# Designing a minibinder for an ABM domain-containing protein

The target is an ABM domain-containing protein from Actinomycetes.

Target sequence: MIRIRGELVCADAAESDAVDHHLPEHAERTRAEPGCLAFEVVPTADPLVWRVDELFRDDDAVGAHRERMDGSAWARATAGIERRYAQVVTEAETG

Starting binder sequence: GLDVPPGAWLRITVEFRFERYRDADGNLPERPPIRVTARVPAALLDEFLDVILEVNESLDEDRPEIIVIEVTEDGIRARIER

Here is the predicted structure of the unmutated complex.
């Protein structure tokens, strides 16, 4: 399991508006990916900051997600926005 | 999710990543990720993830040198040392 948690940190209202405008389609397409187990991007109390929470099955799923995003309307519209992410890989201890 | 017995432990690897698309010339400056490995009780996974998010929010461009995470059966604590 690979979880990605973090923030989109917008420089101004124009960047935040781009997130808001493109998010519905981006979220729909991401959730439709076979390896995507969960996907959320939600506003925070700071109008320039968006909280991101993504869950993928494995590395191949993350790779497929990045490949689909490459060149997408979402990627182009949000390209300049700072991303501060923690990638969390969890494994069961089985002995 | 990850299906494990009650009282089980998880091995967790965290990479804190900073991706910036713009600098003065429009280039994306990249910094090496900060990597932490921990063993976390399965019952505390959600608390651990919340702590990781708080650490991620506290990191900045001047990069802390050490992230310290304390994991016990009773809870998760973290701090950033410079």

All structures and binding changes here are computed by a model that predicts and rates each variant's interface; none is measured.

## The first strand and the helix

What happens if the starting binder, our first template, takes the edits Arg17 to Gln and Leu49 to Phe? Arg17, on the first strand, pairs backbones with target Tyr85, hydrogen-bonds to Gln87 and lies near the like-charged Arg66. Leu49, on the helix, rests against target Arg3, Arg5 and Val88, and its backbone bonds to Arg5.

The candidate ranks worse. Gln17 keeps the pairing and Phe49 the packing, but the bonds to target Gln87 and Arg5 disappear. Those losses may outweigh any relief from charge repulsion, though neither edit can be blamed alone.

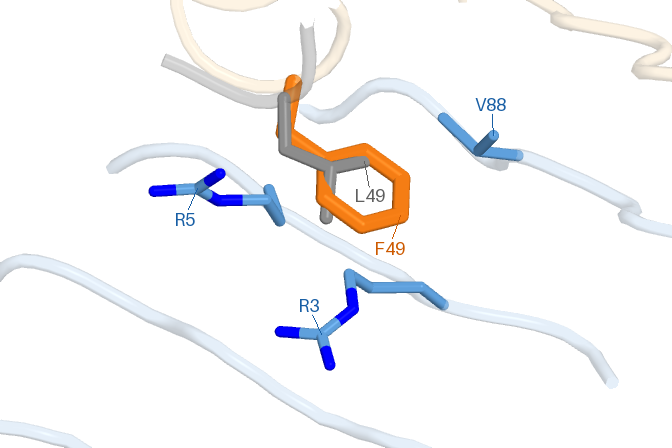
Leu49 to Phe, with the old side chain in gray, the new one in orange, and target Arg3, Arg5 and Val88 in blue. Only one of the repeated predictions is pictured each time, with dashes for its possible hydrogen bonds; the discussion ignores those that don't recur across predictions.

How about Thr13 to Asn with Asn56 to Ile? Strand residue Thr13 pairs backbones with target Val89, while helix residue Asn56 hydrogen-bonds to the backbone of target Arg84 and touches Ala86.

This pair is expected to reduce affinity. Asn13 preserves the pairing, but Ile56 has no lasting contact. An isoleucine side chain cannot hydrogen-bond, which is a plausible cause, although asparagine also suits a strand less well than threonine.

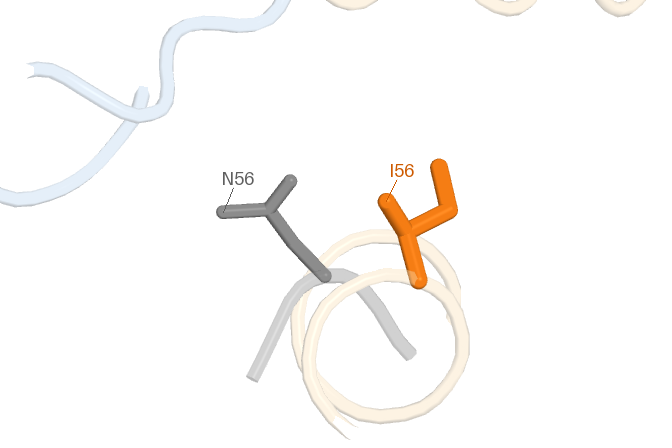
Asn56 to Ile, with the old binder laid onto the new pose and no target residue near enough to draw.

What follows from Arg39 to His and Leu49 to Trp? Arg39, on the second strand, forms a salt bridge with target Glu93, and Leu49 lies against target Arg3, Arg5 and Val88.

The combination is predicted to be tolerated, and the template stays. His39 loses hold of the target, and binder Asp50 loses its salt bridge to target Arg5, while Trp49 keeps leucine's packing partners and adds target Ala86. The extra packing may offset the lost charge pairs.

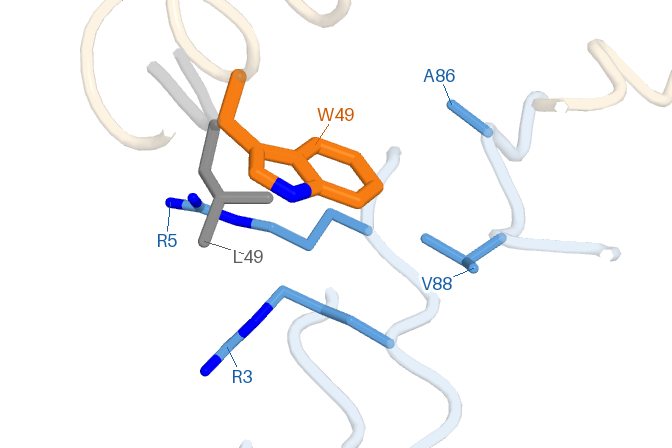
Leu49 to Trp beside target Arg3, Arg5, Ala86 and Val88.

Where does a candidate with Phe16 to Trp and Glu57 to Arg land? Phe16, on the first strand, contacts target Ala86, and Glu57, on the helix, sits against the similarly negative target Glu7.

It is expected to be a weaker binder. Arg57 gains a salt bridge with target Glu7 and Trp16 still meets target Ala86, so the contacts do not explain the result. The larger ring might fit poorly, but that edit is not tested alone.

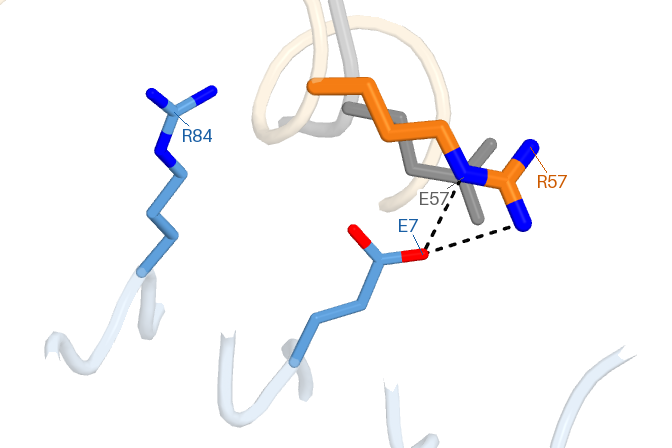
Glu57 to Arg with target Glu7 and Arg84.

## The loops and the nearby packing surface

What do Arg20 to His and Arg22 to Asn do in the loop after the first strand? Arg20 leans on target Glu82, and Arg22 forms a salt bridge with target Glu15.

Together they rank worse. His20 stays against target Glu82, while Asn22 gives up the salt bridge and only grazes target Gly80. Removing two positive charges probably makes the loop a poorer match for this acidic patch.

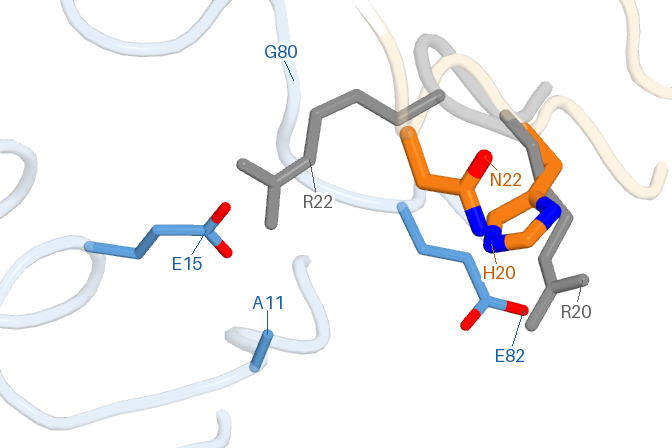
Arg20 to His and Arg22 to Asn with target Ala11, Glu15, Gly80 and Glu82.

How does Ile12 to Thr fare? This first-strand isoleucine nestles against target Thr90.

The edit is predicted to be damaging. Thr12 makes only glancing contact with target Val88, Val89 and Thr90. Threonine keeps the branched shape that suits a strand, but it is smaller and more polar, so it likely supplies less packing in this template.

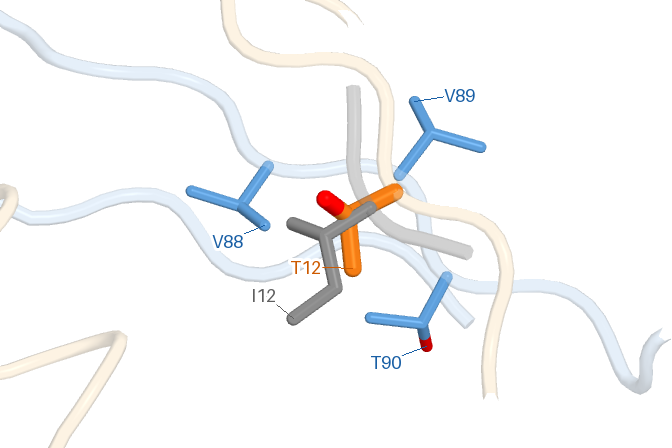
Ile12 to Thr alongside target Val88, Val89 and Thr90.

What is the effect of Glu61 to Pro? Glu61 sits in the loop after the helix, close to the negative charge of target Glu82.

The edit is expected to enhance affinity, and this candidate becomes the template. Pro61 makes no persistent target contact, but binder Arg20 gains a hydrogen bond to the backbone of target Ala79. Removing the repulsion may help, as may proline's stiffening of the loop.

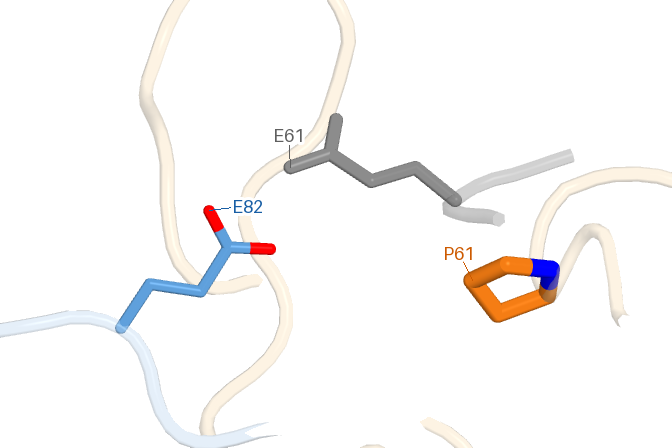
Glu61 to Pro near target Glu82.

With Pro61 in place, what does Leu49 to Gln bring? Here the leucine touches target Arg3 and Val88, and its backbone bonds to target Arg5.

The candidate ranks better, so Gln49 joins the template. It keeps both packing partners, though not the backbone bond, and binder Leu28, Leu45 and Ile52 now reach target Glu82, Thr90 and Val88, respectively. A slim side chain with a polar tip may suit this arginine-lined spot and let the helix settle.

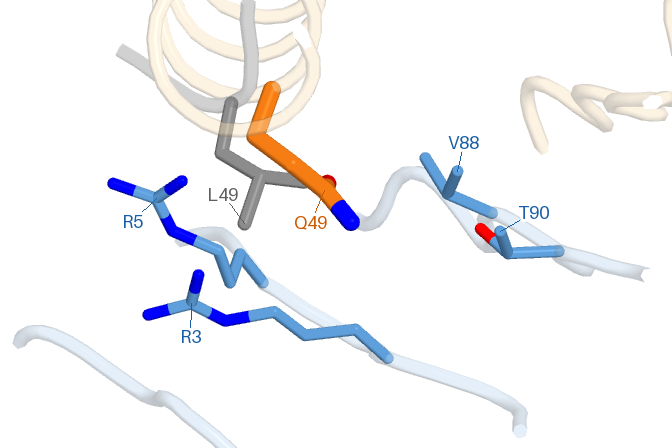
Leu49 to Gln among target Arg3, Arg5, Val88 and Thr90.

## The first strand and the loop before the helix

What comes of Trp9 to Lys? Trp9 lies early in the first strand and shares a backbone hydrogen bond with target Glu93.

This candidate is expected to be a far weaker binder, and the model cannot place it reliably on the target. Lysine might seem a natural partner for glutamate, but the original bond uses neither side chain. Tryptophan may instead support the binder's own fold.

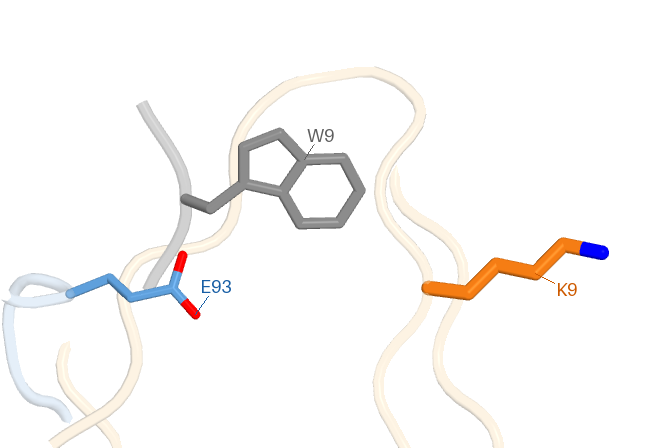
Trp9 to Lys near target Glu93, with the variant laid onto the template's pose.

How does the interface respond to Phe16 to His? The phenylalanine ring rests on target Ala86.

The candidate ranks far worse. His16 only brushes target Tyr85 and Ala86, and binder Arg22 and Leu28 lose contacts with target Glu82. A smaller, polar ring is probably a poor cover for alanine's nonpolar methyl group.

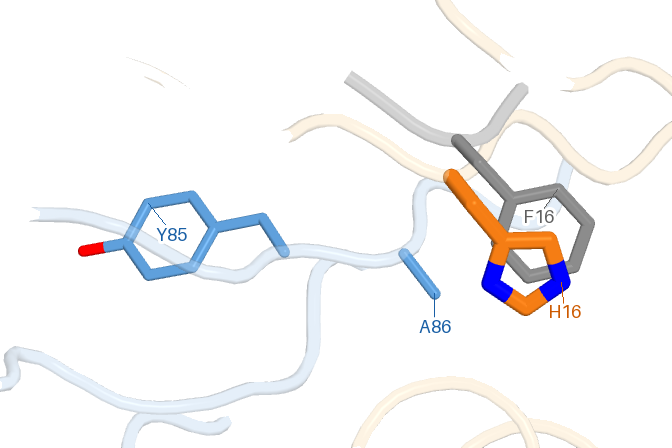
Phe16 to His beside target Tyr85 and Ala86.

And Leu44 to Glu? Leu44, in the loop before the helix, has no regular partner on the target.

The ranking hardly moves, and the edit is not carried forward. Glu44 also stays clear of the target, while some contacts shift along the binder's first strand and the following loop. The position seems far enough from the interface to accept a charge.

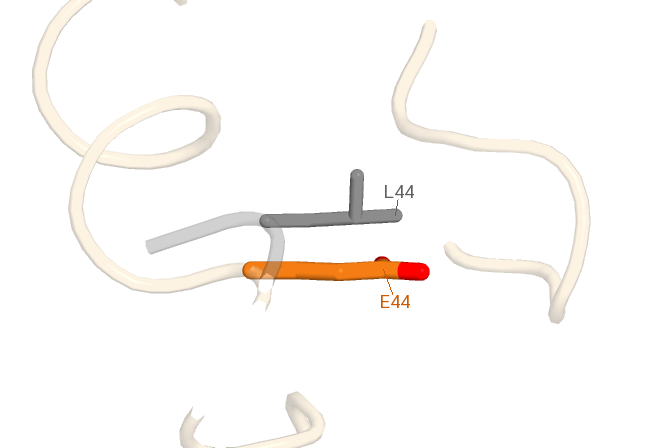
Leu44 to Glu, with no target residue close enough to show.

What about Trp9 to Val? In the template, tryptophan's link to the target is still its backbone bond with Glu93.

The edit is predicted to be severely damaging, and no trustworthy bound arrangement emerges. Valine is hydrophobic and favors strands, yet it fares as poorly as lysine. That suggests a need for the large aromatic side chain, although target contacts do not show why.

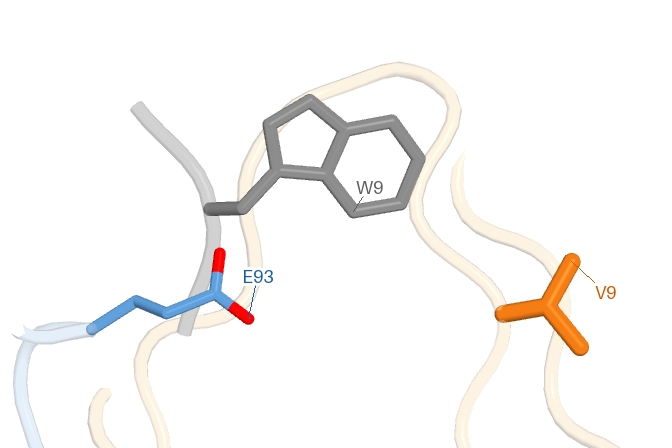
Trp9 to Val near target Glu93, with the variant superimposed on the template's pose.

## Across the sheet and around the helix's end

What results from pairing Ile12 to Thr with Ile67 to Pro? Ile12 contacts target Thr90, while Ile67, on the third strand, has no stable target contact.

The candidate is expected to be a stronger binder, and both edits enter the template. Thr12 again only skims target Val88 through Thr90, and Pro67 does not engage the target. Binder Glu19 takes over from Arg20 in pairing with target Arg83, binder Phe18 meets target Arg84, and binder Trp9 loses its backbone bond.

These shifts offer no clear explanation. Proline usually disrupts strands, but here it might reshape the sheet usefully. Since Thr12 alone ranks worse in an earlier template, the gain could depend on Pro67, on the intervening edits, or on their combination.

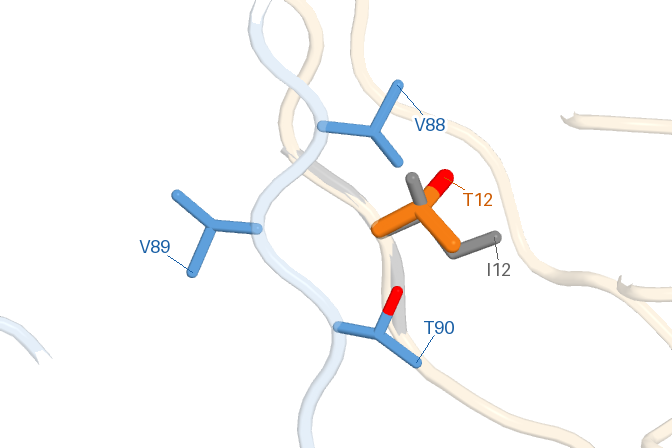
Ile12 to Thr facing target Val88, Val89 and Thr90.

How do Arg39 to Asn and Leu59 to Tyr compare with this template? Arg39 holds its salt bridge to target Glu93, and Leu59, just past the helix, bonds through its backbone to target Arg84.

They are expected to reduce affinity sharply. Asn39 scarcely reaches target Glu93, Tyr59 disengages, and binder Phe18 and Glu19 lose their contacts with target Arg84 and Arg83. Losing the salt bridge is tolerated in the His39 candidate, so suspicion falls on Tyr59, without proof.

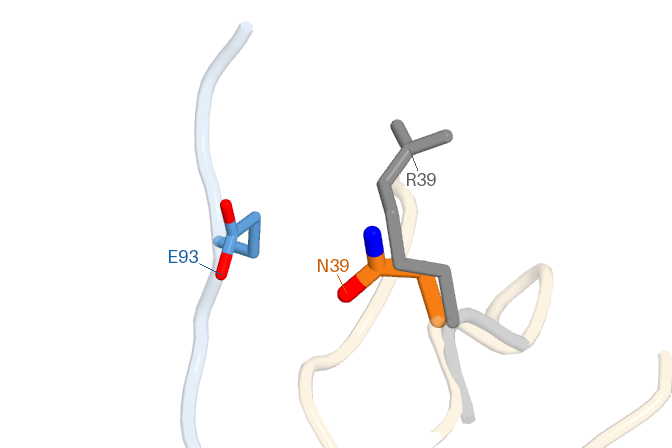
Arg39 to Asn with target Glu93.

What does the single edit Leu59 to Asp do? The leucine's one consistent target contact is that backbone bond to the positively charged Arg84.

The candidate ranks far worse. Asp59 forms no salt bridge and loses the backbone bond, while binder Arg20 slips off target Ile81. Leucine's side chain probably holds the loop where its backbone can meet the target, a job for which aspartate and tyrosine both appear ill suited.

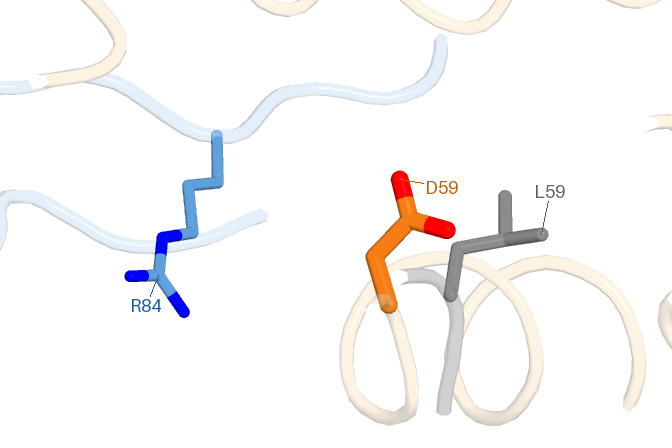
Leu59 to Asp with target Arg84.

Where does Glu57 to Gln leave the design? This helix glutamate still lies near the like charge of target Glu7.

Predicted affinity is about the same, and the template is unchanged. Gln57 lightly touches target Glu7, Arg51 and Arg84. Neither this candidate nor the one carrying Arg57 improves the ranking, so the repulsion probably costs little.

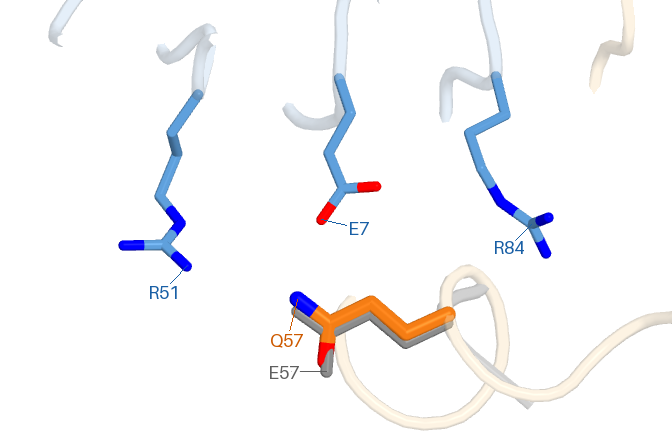
Glu57 to Gln among target Glu7, Arg51 and Arg84.

What happens with Phe18 to Trp? Phe18, late in the first strand, lies against target Arg84.

The edit is predicted to be tolerated but brings no gain, so it is not kept. Trp18 holds the same contact, and binder Glu19 adds packing against target Arg83. Either ring apparently gives the arginine enough surface to rest on.

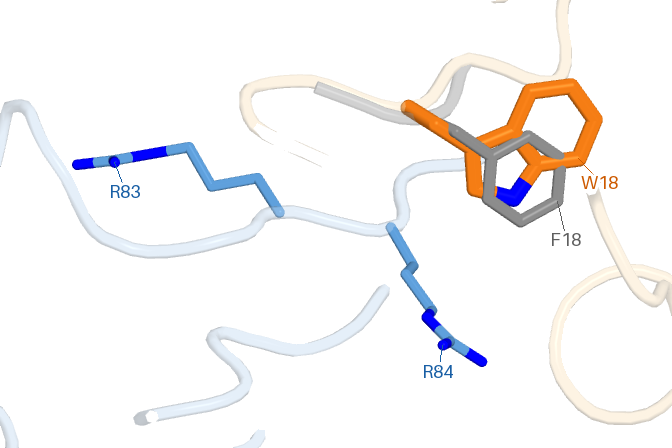
Phe18 to Trp beside target Arg83 and Arg84.

## The whole interface

The best design combines Ile12 to Thr, Leu49 to Gln, Glu61 to Pro and Ile67 to Pro. It ranks far better than the start, and its interface is predicted with confidence.

Its sequence: GLDVPPGAWLRTTVEFRFERYRDADGNLPERPPIRVTARVPAALLDEFQDVILEVNESLDPDRPEIPVIEVTEDGIRARIER

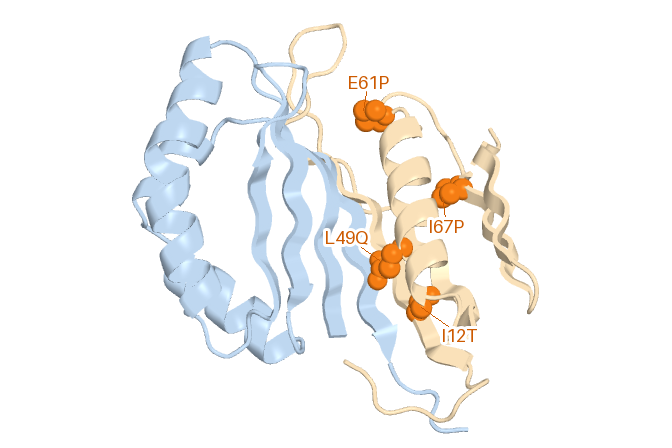
The final complex, with the target in pale blue, the binder in pale orange and the side chains that differ from the start as orange spheres.

The predictions favor a binder that lays a strand along target Arg83 to Glu91, pairing through the backbones of binder positions 11, 13, 15, 17 and 19. Between these, nonpolar Val14, Phe16 and Phe18 cover target Val88, Ala86 and Arg84. Phenylalanine is the preferred ring among those tried at position 16, whereas position 18 also accepts tryptophan.

On the binder's helix, the favored arrangement has Gln49 beside target Arg3 and Val88, Asp50 paired with target Arg5, and Asn56 hydrogen-bonded to target Arg84. In the loops, the predictions favor keeping the arginines at 20 and 22 and placing proline rather than glutamate at 61, near target Glu82. Thr12 and Pro67 are supported only as a pair.

The edits to avoid, on these predictions, are histidine at binder position 16 and replacements of Trp9 or Leu59. Those two bulky hydrophobic side chains seem to keep the binder in shape, and at neither position does a charge complementary to the nearby target residue make up for their loss.